An antibody Fv modelled against 7,8-dihydroneopterin aldolase

The starting design rested its heavy-chain H1 and H2 loops on a helical face of 7,8-dihydroneopterin aldolase, with the light chain to one side. All structures and binding effects here are model predictions, not experimental findings.

Target: MPLISRHVFVEGLKVEAAIGVYDYEHGRTQPLIIDADIRIGLHLIKGLKDTLNYEMVGNLARDLIARGHIKLVETLAEDLAEAVLALPQAEEVRIRISKPEALADAERSGCTVVMRK

Starting design: VH: QVQLVESGPALVKPTQTLTLTCSFSGFSGDLVFVIASWIRQPPGKALEWLALIIAERLNRYSSSLKTRLTISKDTSKSQVVLTMTNMDPVDTATYYCARLGIVNSDYLATLDLWGRGTLVTVSS VL: QPVLTQPPSASGTPGQRVTISCSGSSSNIGGNYVSWYQQVPGTAPKLLIYGDDERPSGVPDRFSGSKSATSASLAISGLQSEDEADYYCAASDPILGAPAVFGGGTKLTVL

Co-folded model of the target and the binder:
């Protein structure tokens, strides 16, 4: 088999979320950066209807965020990974969610999760 | 062979809460990673979408019925569960569970496997 | 009221070609792929066409789907008595927040 793996990805996806455990994080939103790398099936791709639409990563993330305040970035990353893997084409996903404003002396900090079927 | 089987049939009285389960049999995968949906069909009438569950915390409901519906997965029992409150005689229908299993996430209306359906009758 | 409009009935004789239309809007058919379902009376629906024009495994090639603008069409060539059923189109409608809206269904009679 000449093709070994196929990945669809999104890098640097910016969203606003009510997230965090500290008092100053409640009642407001903050920026998050989402990176996703999704291994998909090696079936024949004939058109858009055969591939995974990477726009779904942002859509699923915003749907999860809209449900209310999230305490841990780990929870959002795990929930997003689960949601992406429910998509029939997805076989494995790597999700990284970063809080660029969390540490003054770091560009960003956050959580990476890897999940497979 | 993967099969979906709805609980019931059921006879409920007006105002009661309906709970339906959809059991997945012959399924070797983890139900956590299955998109499931409920659809109903009143006698002699068209199909009506009710609810969809993508993940534990990610579900969608028909806008006209959303205050009455709850969908969940019980992965320990290999079941998808629908709860509908305040039942009324107009809710009498055959209720189906179904799976989204065709490639392409933009087509959440693509339901490749259906249960046989269960009759729910609401009468006093 | 169904969101997508289908004729309530259609008919043909064995061997004929029959088409069933499905009319929607830019918020559903115009921007989203269409699926079709066959329902033999007394049974559950079965997926017949997805992605506007693709057939799942096991569906004969005499069934075909097409789409133009905000309308979709199911064509059945070489009509057979076993094709007598109800046919439903479906699509997502993001404006209504609905992952699936169905047509009202078309009862196909084989004469």
């Amino acid at each position: 088999m000449p093709l070994i793996s196929r990945h669809v990805f999104v890098e640097g996806l910016k969203v606003e979320a009510a997230i965090g455990v500290y008092d100053y994080e409640h009642g407001r939103t903050q920026p998050l950066i989402i990176d996703a790398d999704i291994r998909i099936g090696l079936h024949l791709i004939k058109g858009l209807k055969d591939t995974l639409n990477y726009e779904m990563v942002g859509n699923l993330a915003r749907d999860l965020i809209a449900r209310g305040h999230i305490k841990l970035v780990e929870t959002l990353a795990e929930d997003l990974a689960e949601a992406v893997l429910a998509l029939p084409q997805a076989e494995e996903v790597r999700i990284r969610i970063s809080k660029p404003e969390a540490l003054a002396d770091a560009e960003r900090s956050g959580c990476t999760v890897v999940m497979r079927k | 062979q993967v099969q979906l089987v709805e609980s019931g049939p059921a006879l409920v009285k007006p105002t009661q809460t309906l709970t339906l389960t959809c059991s997945f049999s012959g399924f070797s995968g983890d139900l956590v990673f299955v998109i499931a949906s409920w659809i109903r069909q009143p006698p002699g009438k068209a199909l009506e979408w009710l609810a969809l569950i993508i993940a534990e915390r990610l579900n969608r409901y028909s806008s006209s019925l959303k205050t009455r519906l709850t969908i969940s997965k019980d992965t320990s029992k290999s079941q998808v569960v629908l709860t509908m409150t305040n039942m009324d005689p107009v809710d009498t229908a055959t209720y189906y569970c179904a799976r989204l299993g065709i490639v392409n996430s933009d087509y959440l209306a693509t339901l490749d496997l259906w249960g046989r359906g269960t009759l729910v009758t609401v009468s006093s | 009221q169904p969101v997508l409009t289908q004729p309530p009935s259609a008919s043909g004789t064995p061997g004929q070609r029959v088409t069933i239309s499905c009319s929607g809007s830019s918020s559903n058919i115009g921007g989203n792929y269409v699926s079709w379902y066959q329902q033999v009376p007394g049974t559950a629906p079965k997926l017949l066409i997805y992605g506007d024009d693709e057939r799942p495994s096991g569906v004969p090639d005499r069934f075909s789907g097409s789409k133009s603008a905000t309308s979709a069409s199911l064509a059945i060539s070489g009509l057979q008595s076993e094709d007598e059923a109800d046919y439903y189109c479906a699509a997502s409608d993001p404006i209504l927040g609905a992952p699936a809206v169905f047509g009202g269904g078309t009862k196909l009679t084989v004469l």

Numbering runs sequentially along each chain. Heavy F33, I35, I54, A55 and L58 packed against the target, while heavy R57 and R60 formed salt bridges with target D79 and D63. Light Y33, D53 and E54 gathered around target K49. Each step was compared with the best design so far.

The first step, heavy N to S at position 59 and L to Y at 108, was predicted to boost binding. Heavy S59 lacked the asparagine's hydrogen bond to target R67, and heavy Y108 only grazed target L60, so the contacts hardly explained the gain. Both mutations were kept.

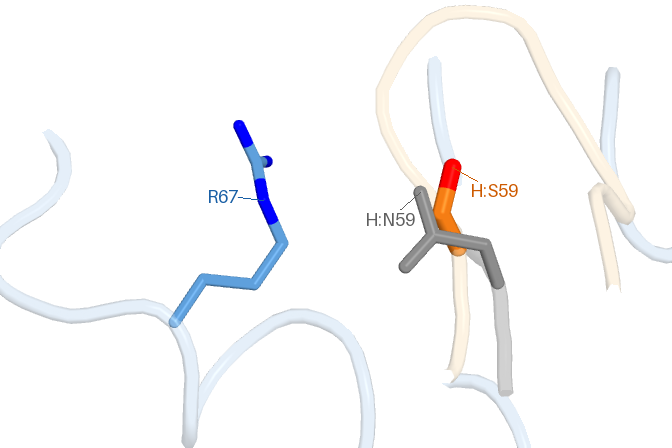
Heavy N to S at 59 near target R67, with the old side chain gray, the new one orange and target residues blue. In every panel, a dashed line is a polar contact in that particular model; some don't hold up in repeat predictions, and the text doesn't count them.

Next, heavy R to Y at 60 and V to Y at 103 were favored by the calculation and carried forward. Heavy Y60 replaced the salt bridge to target D63 with a hydrogen bond and packing, a combination suited to tyrosine's hydroxyl and ring. Heavy Y103 brushed target K49, which the valine had not. Elsewhere, heavy Y108 settled against target M56, and heavy S59 took over from R57 a backbone hydrogen bond to target R67.

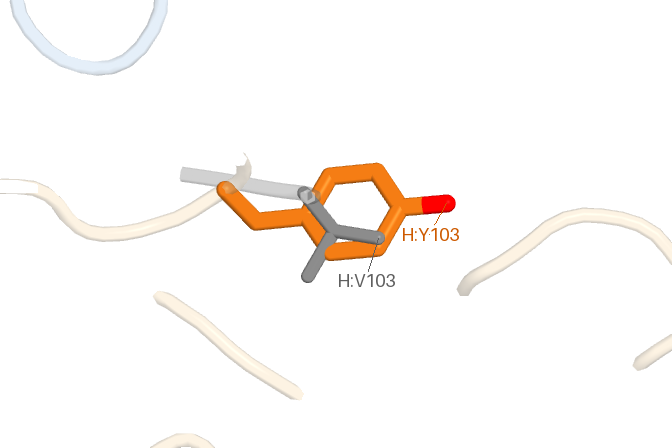
Heavy V to Y at 103, with no target residue close enough to draw.

Heavy R to N at 57 with Y to W at 103 made the design far less likely to bind, by the model. No reliable pose emerged. Asparagine could not preserve the arginine's salt bridge to target D79, and tryptophan added bulk, but either explanation was conjecture.

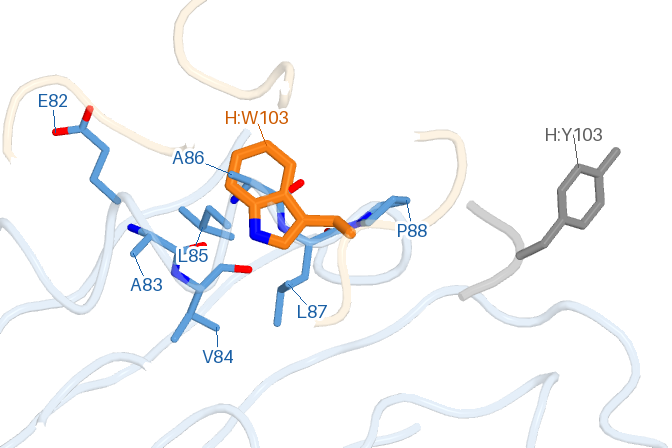
Heavy Y to W at 103, laid onto the earlier pose, beside target E82 through P88.

Heavy L to I at 58 and Y to V at 108 were strongly disfavored by the calculation, which could not place the antibody with confidence. Heavy L58 had packed on target D63 and L64, and heavy Y108 on target M56. Both replacements branch near the backbone and may have fitted those surfaces poorly.

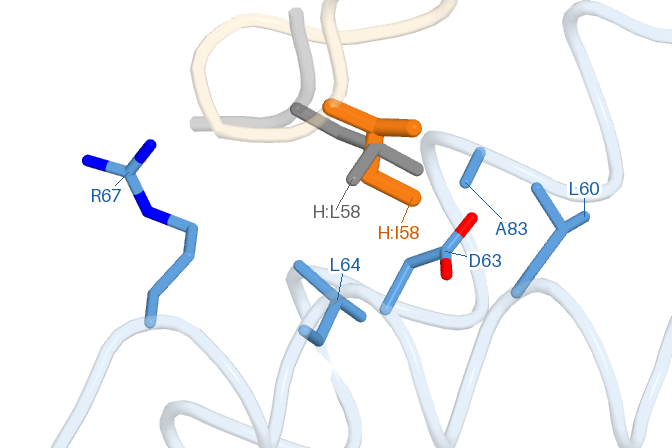
Heavy L to I at 58 among target L60, D63, L64, R67 and A83.

Changing heavy I to L at 35 and light D to Q at 53 was predicted to diminish binding sharply. The pose was again uncertain. The mutations reshaped a side chain resting on target A86 and removed a charge paired with target K49; either could have mattered.

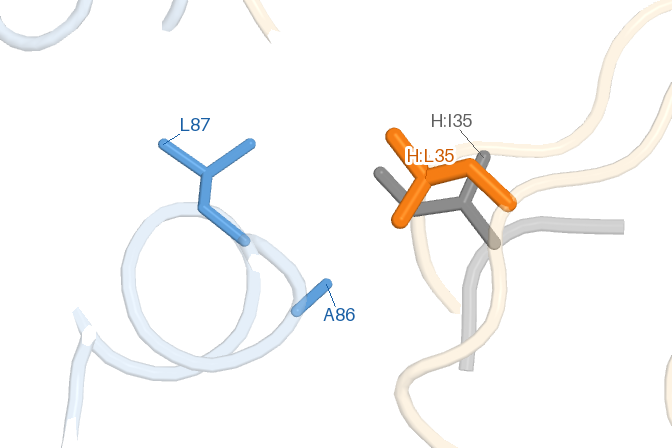
Heavy I to L at 35 beside target A86 and L87.

With heavy V to R at 32, the design became more likely to bind, by the model. Valine had merely packed against target E82, whereas arginine formed a salt bridge with it. Complementing that acidic side chain probably drove the gain, and this became the best design so far.

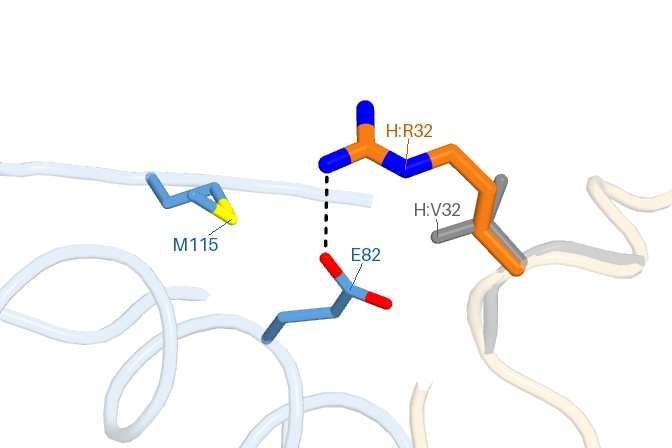
Heavy V to R at 32 near target E82 and M115.

Heavy E to K at 56 with light I to S at 95 left predicted binding about the same. Lysine removed a like charge near target E82 and retained the backbone hydrogen bond, but formed no salt bridge. Light position 95 made no lasting contact either way. Neither mutation was kept.

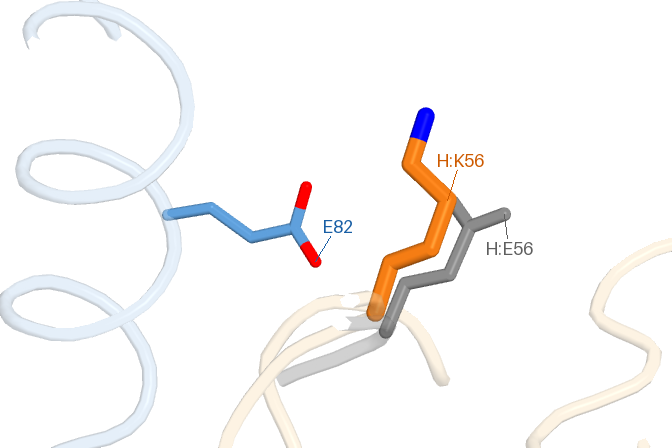
Heavy E to K at 56 beside target E82.

The calculation was indifferent to light I to S at 95 paired with A to Y at 98. Neither L3 position engaged the target before or after, and the pair was set aside.

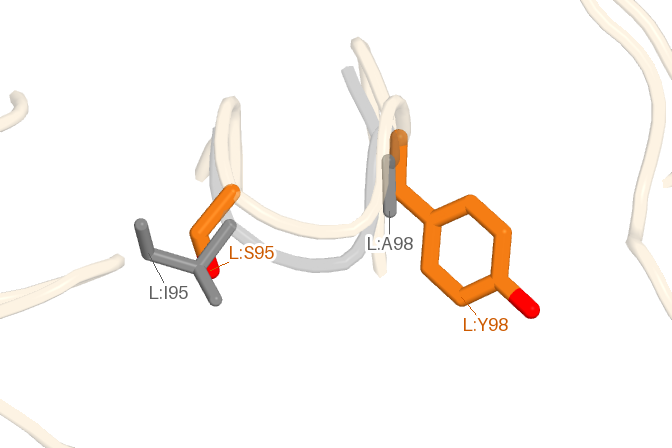
Light I to S at 95 and A to Y at 98, with no target residue in drawing range.

Heavy N to W at 104 and light Y to L at 33 were disfavored by the calculation. The asparagine had packed on target K49, and tryptophan spread further, onto L48, T51, L52 and N53. However, light L33 only skimmed target K49, where tyrosine had packed, and heavy L100 lost target P88. The large ring may have suited this partly polar patch poorly.

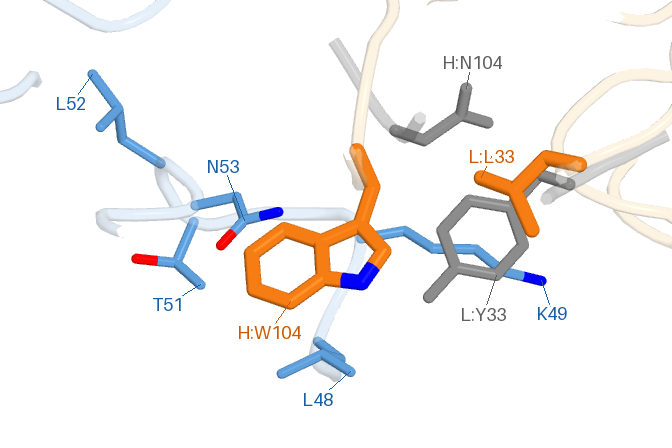
Heavy N to W at 104 and light Y to L at 33 around target L48, K49, T51, L52 and N53.

Heavy Y to L at 60 together with Y to S at 103 was predicted to diminish binding. Leucine, lacking a hydroxyl, lost the hydrogen bond to target D63 and most of the packing. Heavy Y103 by now lay against target L52, M56, L87 and P88, a hydrophobic patch that serine scarcely reached.

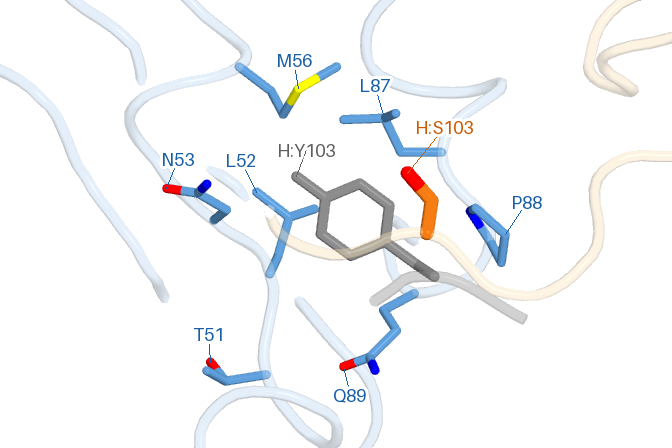
Heavy Y to S at 103 facing target L52, M56, L87 and P88.

Heavy Y to S at 103 alone made little difference to predicted binding and was not adopted. Serine again gave up the packing, just grazing target P88. The ring therefore seemed dispensable, which pointed to heavy position 60 as the likelier source of the preceding loss.

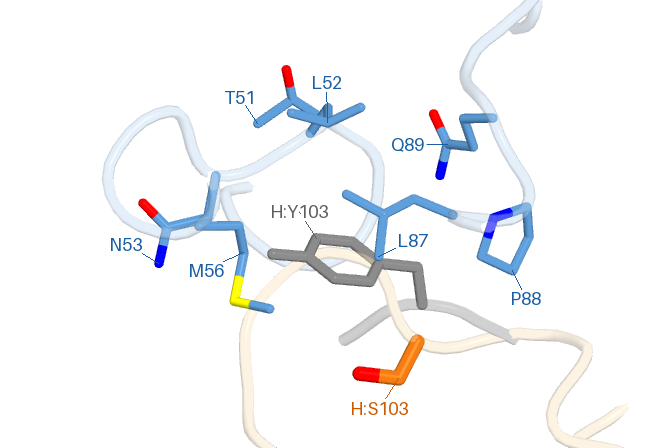
The single mutation heavy Y to S at 103 near target L52, M56, L87 and P88.

After heavy A to Y at 55 and L to Q at 58, the design was much less likely to bind, by the model. The antibody took a different pose. Heavy position 55 left target E82 and A83 for L52, M56, L87, P88 and Q89, while heavy 58 left target D63 and L64 to hydrogen bond with the T51 backbone. Plausibly, tyrosine could not fit alanine's space, or glutamine could not replace leucine's hydrophobic packing.

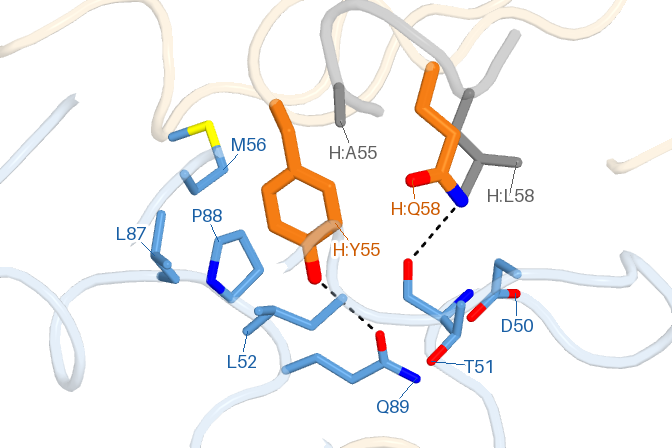
Heavy A to Y at 55 and L to Q at 58, with the old binder laid onto the new pose, near target T51, L52, M56 and Q89.

The calculation strongly disfavored heavy R to N at 32 with F to P at 33. Asparagine lost the salt bridge to target E82. Phenylalanine had spanned target E82, L85, M115 and K117, but proline retained only K117 and may also have constrained the loop.

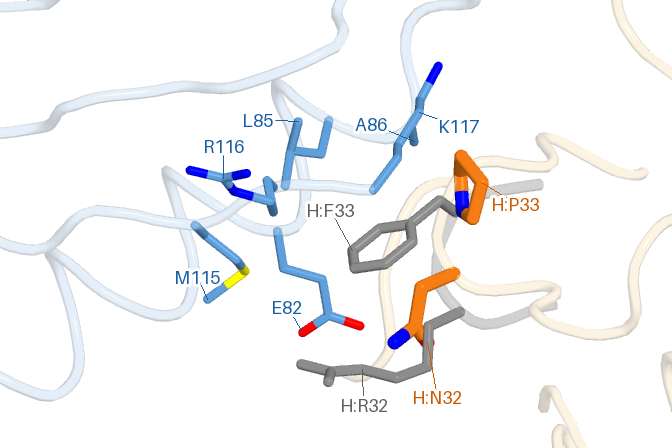
Heavy F to P at 33 and R to N at 32 near target E82, L85, M115 and K117.

By itself, heavy F to V at 33 was predicted to diminish binding. Valine packed on target L85, A86 and K117 but missed E82 and M115, suggesting that the ring's reach mattered beyond its hydrophobicity.

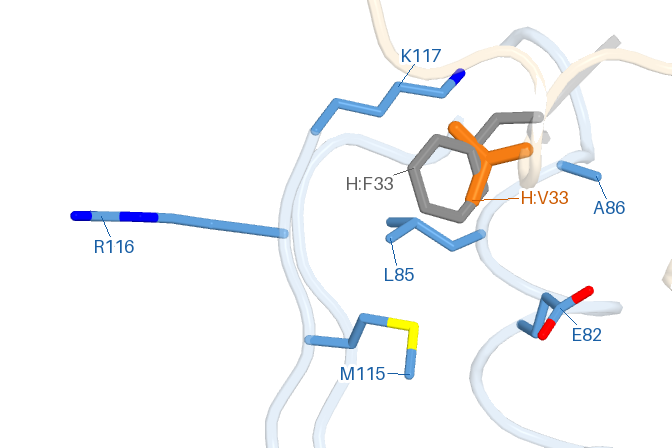
Heavy F to V at 33 among target E82, L85, A86, M115 and K117.

Light Y to D at 33 and G to A at 51 were neither favored nor disfavored by the calculation, and were not retained. The tyrosine's packing and the glycine's backbone hydrogen bond, both with target K49, disappeared. That tolerance hinted that heavy W104, more than light L33, had caused the earlier decline.

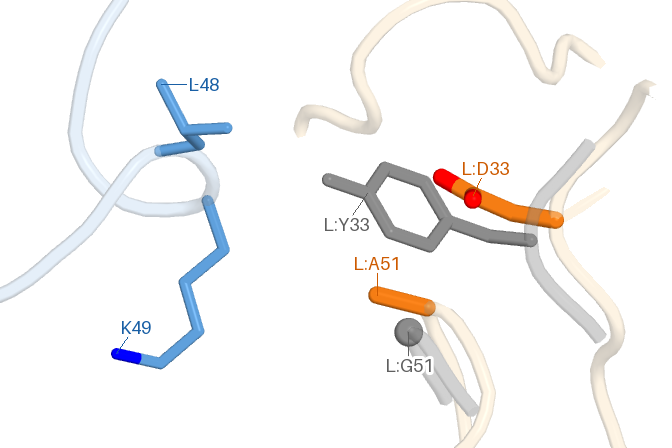
Light Y to D at 33 and G to A at 51 beside target L48 and K49.

Light P to T at 94 left the design about as likely to bind, by the model. Neither residue made steady contact with the target, and proline stayed.

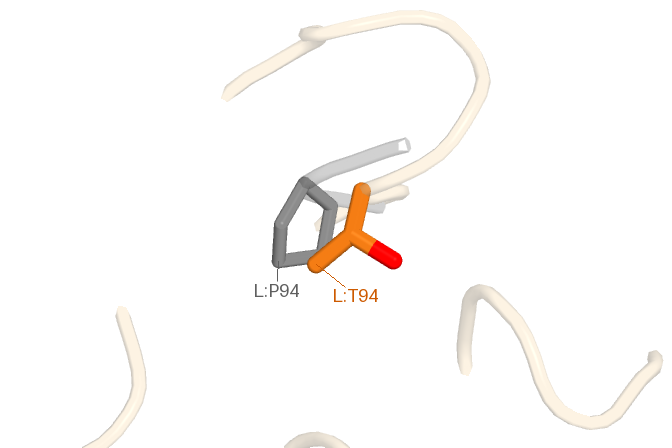
Light P to T at 94, with no target residue near enough to show.

The best design overall carried heavy R32, S59, Y60, Y103 and Y108. It was far more likely to bind than the start, by the model, and its predicted interface was confident.

Final design: VH: QVQLVESGPALVKPTQTLTLTCSFSGFSGDLRFVIASWIRQPPGKALEWLALIIAERLSYYSSSLKTRLTISKDTSKSQVVLTMTNMDPVDTATYYCARLGIYNSDYYATLDLWGRGTLVTVSS VL: QPVLTQPPSASGTPGQRVTISCSGSSSNIGGNYVSWYQQVPGTAPKLLIYGDDERPSGVPDRFSGSKSATSASLAISGLQSEDEADYYCAASDPILGAPAVFGGGTKLTVL

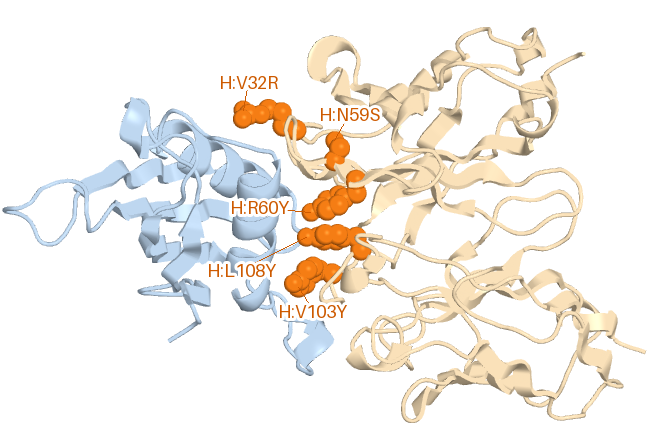
The whole final complex, target pale blue and binder pale orange, with side chains that differ from the start as orange spheres.

For this target, the predictions favor a positive side chain at heavy 32 to pair with target E82, and a broad ring at heavy 33 reaching target L85 and M115. Less directly, they favor tyrosine at heavy 60, packing and hydrogen bonding against target D63.

They also favor preserving heavy R57 opposite target D79, a small residue at heavy 55, hydrophobic heavy I35, L58 and Y108, and acidic light D53 beside target K49, although these were only altered in paired mutations. Heavy 56, serine at heavy 103, light 33 and 51, and the tested L3 positions appeared forgiving. The changes to avoid, by the model, are shrinking heavy 33 and, more tentatively, removing salt bridges without a replacement contact or crowding heavy 55 and 104 with large rings.